Minibinder design against a deazaflavin-dependent oxidoreductase

The target is a deazaflavin-dependent oxidoreductase of the nitroreductase family, from Actinomycetota. Its site is largely helical, with a hydrophobic surface bordered by several arginines.

Target sequence: MSLKNWNFRQKPTGMWKRLLRLPVHLYRARLGFIMGERILLLTHRGRVSGRVFQTPVEVVEHDQETDEYIICSGTGPHADWYRNITEQPAEQVQVRNRRWRPHQRMLDGREAAQRFARYEKRHPRTARRLLTSMGKGYDGTENGRAAMMASMPMVAFSYSEWL

Starting binder, 69 residues: NEDEKELKRRVARILIKYMLKLVKEALGEVSVEDLYLVIDFYGEIFLDFTGDPDLVREFLRAAEREIGQ

Folding the sequences together gives this model.
């Protein structure tokens, strides 16, 4: 895999870095509500350091029927935030001005593929960029999409004040 | 109410001005395709935040001018 396949998800520099980090600055200024439901601010504990981190992550889908917010690791199962919440559940999520301790569930490949297919229809250019960054396309079938989702694991967050 | 909508429009215009500056300065650092991804992403955010499709249309047109010259 070439370094070019990771440019969008690798550490950017220059003005591109400033543009991509704009959401971080908005959340730090308590203006994260501007991002609406397109970004979720994830509070997670480092599995090694024990430190608390906050990471803005794109919302793949807000399921209106279940009131779940779905996020995806576009860099794969080794992303720090994904590994952290696999070890210890997310301590908090924030969408708009609402902050809560979520119930979290990891999606299986079939559900992840269905949600990615809907995301692809809503954001075809972004979805193509993500697929290109993985170096190979998929065959466009449901089974091919499900197999590819192992490289982009998804997590659903729901409101869980009853936990 | 109208005061809240006006405040949201003002906040969005400030962010748009800053973003257009960053887009212009990022030309040559990244592909035009990647810049359009960011522009489309924020276009949706500003539409949701302001409820003002004319403001969003102005943003998209200005961004296209910066990117496509």
């Amino acid at each position: 895999m070439s370094l070019k396949n990771w440019n969008f998800r690798q550490k950017p520099t220059g003005m591109w870095k400033r543009l991509l980090r704009l959401p971080v600055h908005l959340y730090r200024a308590r203006l994260g509500f501007i991002m609406g439901e397109r970004i979720l601010l994830l509070t997670h504990r480092g599995r090694v350091s024990g430190r608390v981190f906050q990471t803005p992550v794109e919302v793949v889908e807000h399921d209106q029927e279940t009131d779940e917010y779905i996020i995806c690791s576009g860099t794969g199962p080794h992303a720090d935030w994904y590994r952290n919440i696999t070890e210890q559940p997310a301590e908090q999520v924030q969408v708009r001005n609402r902050r809560w301790r979520p119930h979290q569930r990891m999606l299986d490949g079939r559900e992840a593929a269905q949600r990615f297919a809907r995301y692809e229809k809503r954001h075809p250019r972004t979805a193509r960029r993500l697929l290109t960054s993985m170096g190979k396309g998929y065959d466009g079938t449901e089974n091919g999409r499900a197999a590819m989702m192992a490289s982009m694991p998804m997590v659903a967050f729901s409101y869980s004040e009853w936990l | 109410n109208e005061d809240e909508k006006e405040l949201k429009r003002r906040v969005a215009r400030i962010l748009i001005k800053y973003m257009l500056k960053l887009v212009k300065e990022a030309l040559g650092e990244v592909s035009v395709e990647d810049l359009y991804l960011v522009i489309d992403f924020y276009g949706e955010i500003f539409l949701d935040f302001t409820g003002d499709p004319d403001l969003v249309r102005e943003f998209l047109r200005a961004a296209e001018r910066e990117i496509g010259q």

All structures and binding effects here, however believable, are computed rather than measured. Each variant is built on and compared with the best design so far, called the template. Swapped positions belong to the binder, and the residues they contact belong to the target.

1. The first variant combines p.Tyr18Ala, p.Leu35Val and p.Val38Phe. Tyr18 rests on target Leu22, Leu35 on Trp16, and Val38 on Trp16 and Leu19. Predicted binding is about unchanged, so the starting design remains the template. Ala18 loses its contact, Val35 only grazes Trp16, and Phe38 keeps both partners. Losses and gains may cancel.

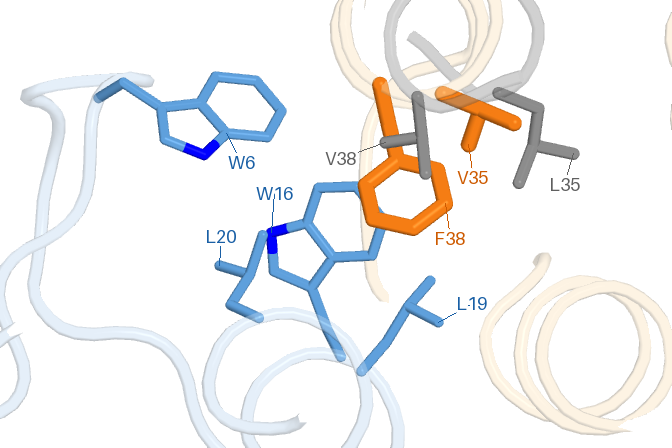
Swaps p.Val38Phe and p.Leu35Val near target Trp16 and Leu19, with old side chains gray, new ones orange and target residues blue. The close-ups each come from a single predicted structure, whose polar contacts are dashed; some don't hold up in repeat predictions, and the text doesn't count them.

2. Next come p.Leu22Tyr, p.Glu25Arg and p.Asp34Glu. Binder Leu22 touches Arg18 and Leu19, Glu25 touches Met15, and Asp34 lies against Trp16 while pairing with Arg129. The set is expected to hurt and is dropped. Tyr22 adds Met15 and Arg25 retains it, but Glu34 loses the salt bridge. No single swap can be blamed.

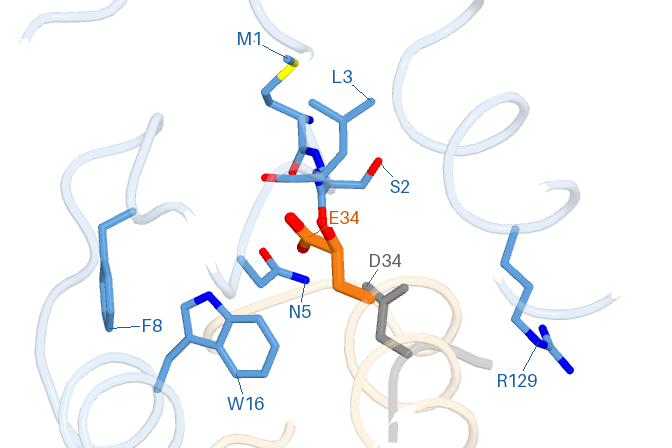
Swap p.Asp34Glu with target Trp16 and Arg129.

3. The swap p.Glu29Ala replaces a loop glutamate that hydrogen-bonds to the backbone of target Met15 and Trp16. It is expected to hurt, and Glu29 stays. Alanine makes no lasting contact, suggesting that the carboxylate helps tether the loop to this target helix.

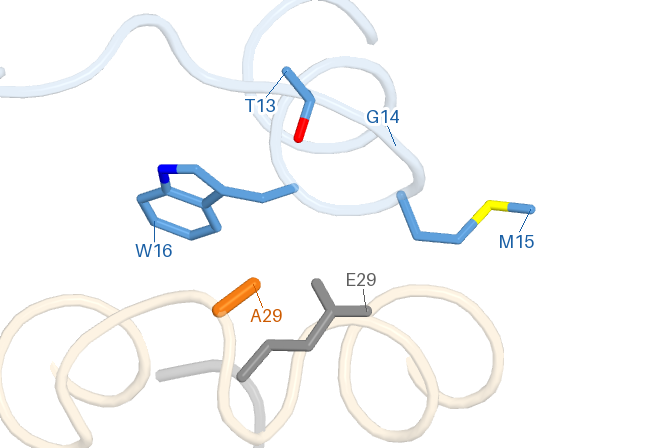
Swap p.Glu29Ala beside target Met15 and Trp16.

4. In p.Tyr36Arg, the original tyrosine on the second helix has no stable partner. Little effect is expected, and the template stands. Arginine only brushes target Arg125, probably too peripheral a contact to matter.

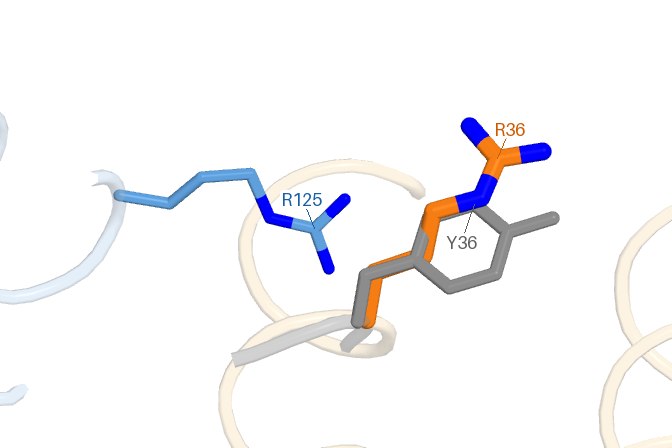
Swap p.Tyr36Arg with target Arg125.

5. The swap p.Tyr42Trp enlarges a second-helix ring that sits against target Leu22 and Met35. This is expected to help, and the variant becomes the template. Tryptophan keeps both partners and adds Pro23 and Leu26, so its broader ring likely covers the hydrophobic patch more fully.

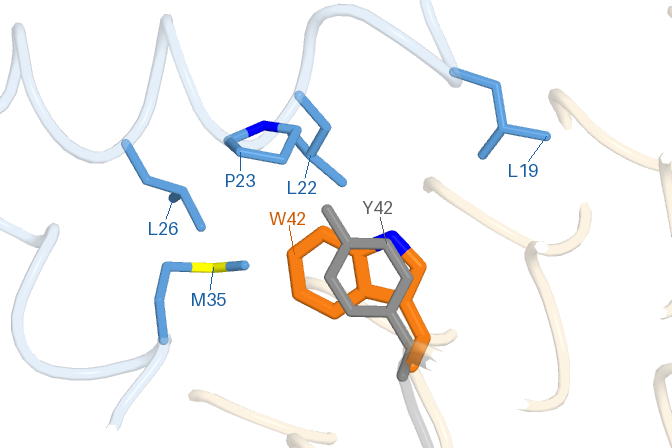
Swap p.Tyr42Trp among target Leu22, Pro23, Leu26 and Met35.

6. On the first helix, p.Leu15Phe replaces a leucine touching target Ile34. The change is expected to hurt badly and is discarded. Phenylalanine leaves Ile34 for target Leu22 and Leu26, where it may crowd the patch occupied by binder Trp42.

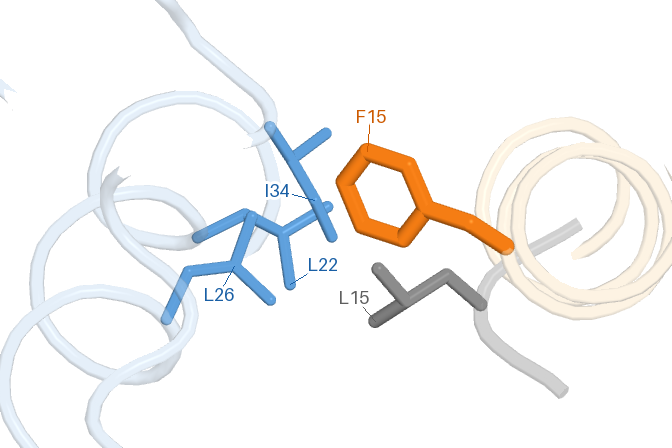
Swap p.Leu15Phe with target Leu22, Leu26 and Ile34.

7. This variant pairs p.Val30Ile with p.Pro53Glu. Loop residue Val30 touches target Trp16, while Pro53, in the third helix, has no regular partner. Together they are expected to hurt greatly, and neither is kept. Ile30 still meets Trp16, binder Leu35 loses it, and Glu53 finds no partner. Either loop crowding or an altered third helix could be responsible.

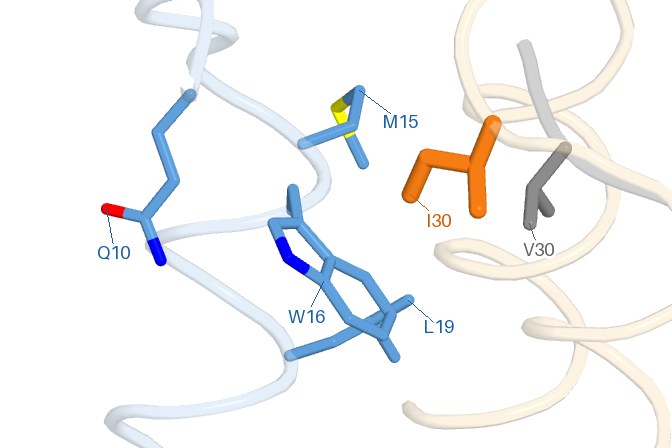
Swap p.Val30Ile near target Met15, Trp16 and Leu19.

8. With p.Leu37Tyr, a ring replaces a second-helix leucine lying against target Arg125 and Arg129. It is expected neither to help nor to hurt, so leucine stays. Tyrosine touches Phe8, Thr126, Arg129 and Leu130 and hydrogen-bonds to Glu58. However, the binder shifts and its Phe41 leaves Met35, perhaps offsetting those gains.

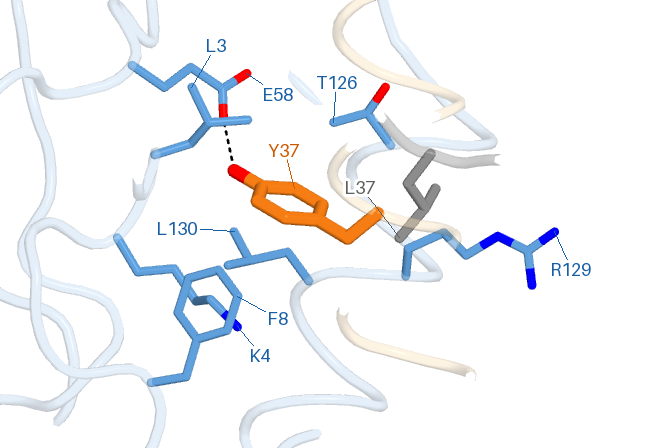
Swap p.Leu37Tyr among target Phe8, Glu58, Thr126, Arg129 and Leu130.

9. Here p.Leu37Tyr accompanies p.Met19Phe and p.Ile45Tyr. Leu37 meets target Arg125 and Arg129, Met19 meets Leu19 and Leu22, and Ile45 meets Ile34, Met35 and Arg38. The trio is expected to hurt severely and is dropped. No reliable binding arrangement emerges, so contacts cannot explain the result, though the added rings may be too bulky together.

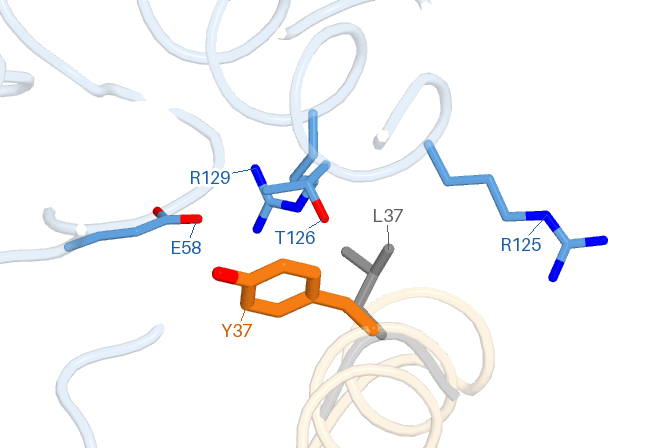
Swap p.Leu37Tyr overlaid on the earlier design's pose, near target Glu58, Arg125 and Arg129.

10. The swaps p.Val30Ala and p.Phe41Ile shrink two side chains: Val30 touches target Trp16, and Phe41 touches Met35, Arg38 and Ile39. The pair is expected to help, and both enter the template. Ala30 retains Trp16, while Ile41 meets Arg38, Glu58 and Thr126. Less bulk may let the binder settle more comfortably, but neither swap is tested alone.

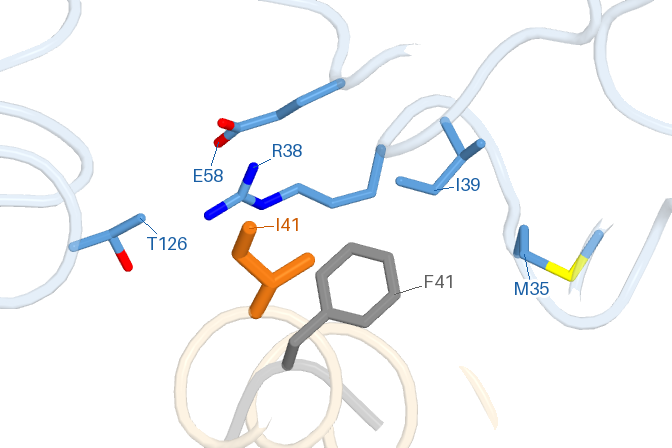
Swap p.Phe41Ile with target Met35, Arg38, Ile39, Glu58 and Thr126.

11. On this template, p.Leu37Tyr replaces a leucine now touching target Thr126, Arg129 and Leu130. The predicted effect is again neutral, and the swap is not kept. Tyrosine hydrogen-bonds to Glu58 and retains Arg129 and Leu130. The bond may merely repay the cost of stripping water from the polar groups.

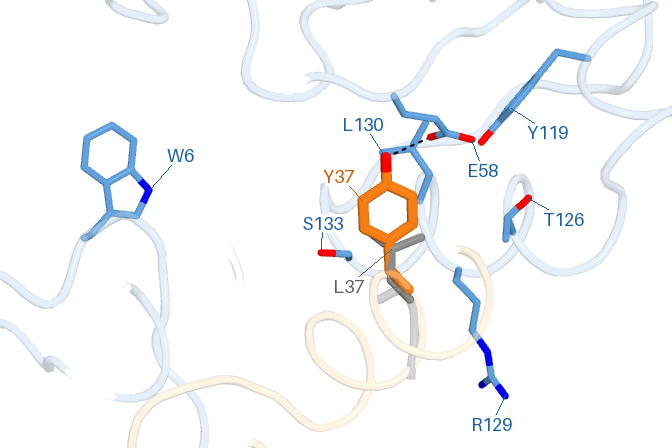
Swap p.Leu37Tyr near target Glu58, Arg129 and Leu130.

12. The swap p.Asp40Ser removes a second-helix carboxylate that pairs with target Arg125 and Arg129. Binding is expected to stay about level, leaving the template as it is. Serine hydrogen-bonds to Thr126 instead, which suggests those salt bridges are replaceable.

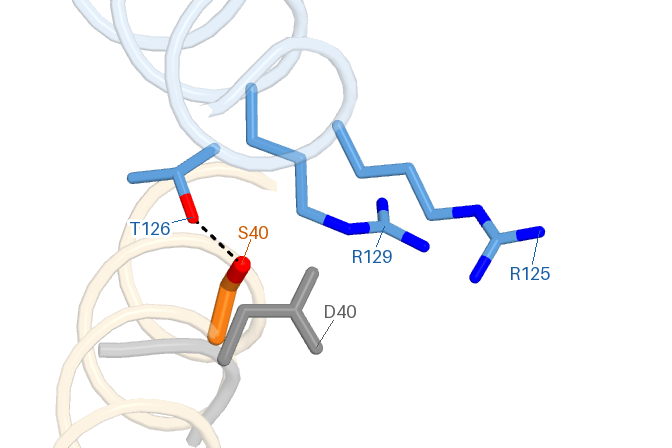
Swap p.Asp40Ser with target Arg125, Thr126 and Arg129.

13. This variant carries p.Val23Asp, p.Glu44Thr and p.Ile45Asp. Val23 grazes target Leu19, while Glu44 pairs with Arg38 and hydrogen-bonds to His123 and Thr126. Ile45 nestles among Ile34, Met35, Arg38 and Ile39. The swaps are expected to hurt sharply and are discarded. The binder cannot be placed with confidence. Charges in hydrophobic surroundings and the loss of Glu44's bonds are both plausible causes.

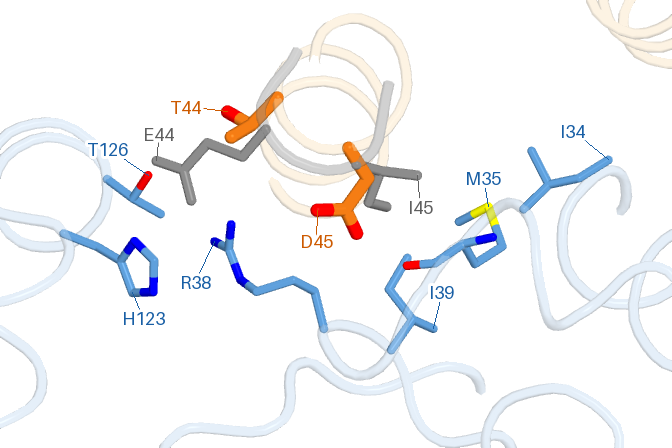
Swaps p.Ile45Asp and p.Glu44Thr with target Ile34, Met35, Arg38 and His123.

14. The swaps p.Glu25Gly, p.Ser31Asp and p.Asp40Thr come together. Glu25 leans on target Met15, loop residue Ser31 has no steady partner, and Asp40 pairs with Arg125 and Arg129. The combination is expected to help and becomes the template. Gly25 scarcely reaches Met15, Asp31 forms a salt bridge with Lys4, and Thr40 lies against Arg125, Thr126 and Arg129. Binder Asp34 also pairs with Arg9. The new charge pairs may contribute, though the swaps' effects cannot be separated.

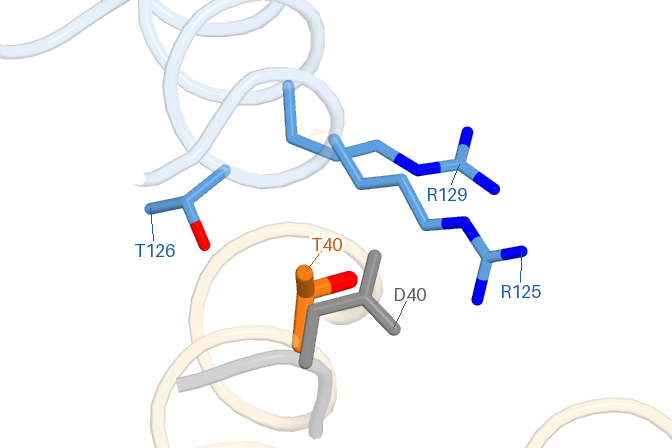
Swap p.Asp40Thr beside target Arg125, Thr126 and Arg129.

15. Here the swaps are p.Tyr18Phe, p.Leu37Tyr and p.Trp42Ala. Tyr18 contacts target Leu22; Leu37 contacts Arg129, Leu130 and Ser133; and Trp42 covers Leu22, Pro23 and Met35. They are expected to hurt heavily, so the template holds. The binder shifts, Phe18 and Ala42 lack stable contacts, and Tyr37 keeps only Arg129. Losing the tryptophan ring is a likely, though unisolated, cause.

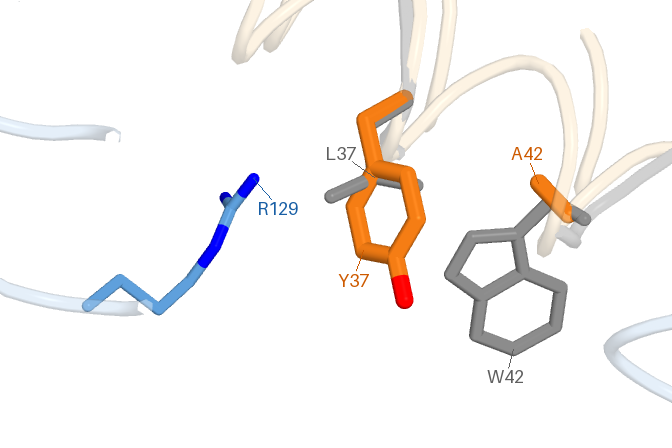
Swaps p.Leu37Tyr and p.Trp42Ala with target Arg129, the old binder overlaid on the new pose.

16. In p.Leu35Phe, a ring replaces the second-helix leucine resting on target Trp16. This is expected to hurt a great deal, and leucine stays. Phe35 makes no lasting contact, the binder moves, and its Asp34 loses Arg9 and Ser133. Since valine is tolerated in variant 1, alongside other swaps, excess bulk seems the likely problem.

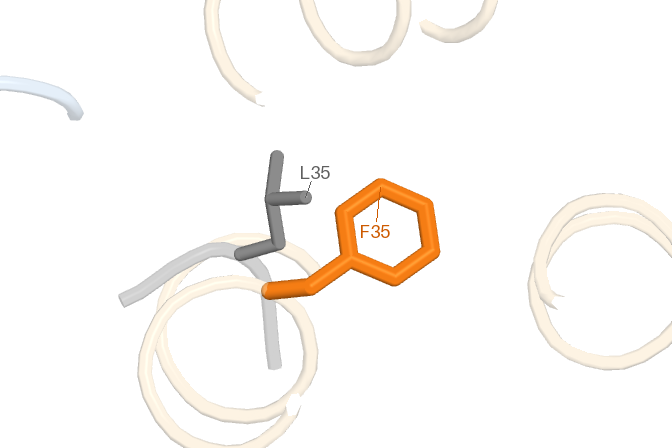
Swap p.Leu35Phe, with the old binder overlaid on the new pose.

The best design is variant 14, predicted to bind far better than the start. It carries p.Glu25Gly, p.Val30Ala, p.Ser31Asp, p.Asp40Thr, p.Phe41Ile and p.Tyr42Trp.

Final sequence: NEDEKELKRRVARILIKYMLKLVKGALGEADVEDLYLVITIWGEIFLDFTGDPDLVREFLRAAEREIGQ

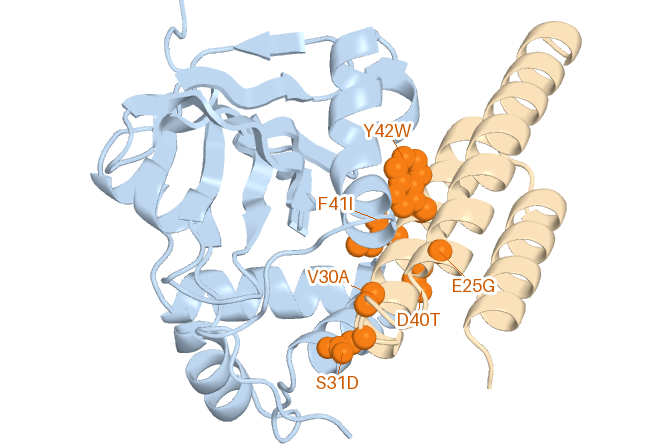
The final complex, with the target pale blue, the binder pale orange and side chains that differ from the start as orange spheres.

For this target, the predictions favor a closely fitted hydrophobic face with polar anchors around it. Single swaps support tryptophan at binder position 42, over target Leu22, Pro23 and Met35. They also favor leucine over phenylalanine at 15 and 35, facing Ile34 and Trp16 respectively, and glutamate at 29 to hold the target backbone.

Evidence from combined swaps is less certain. It favors a small residue at binder position 30, isoleucine at 41 and 45, and acidic residues at 31 and 44, opposite target Lys4 and Arg38. Position 40 accepts a small hydroxyl side chain, and tyrosine offers no predicted advantage over leucine at 37. The changes to avoid are added rings at 15 or 35, removal of the carboxylate at 29 and, probably, shrinking 42 or placing charges against the hydrophobic patch.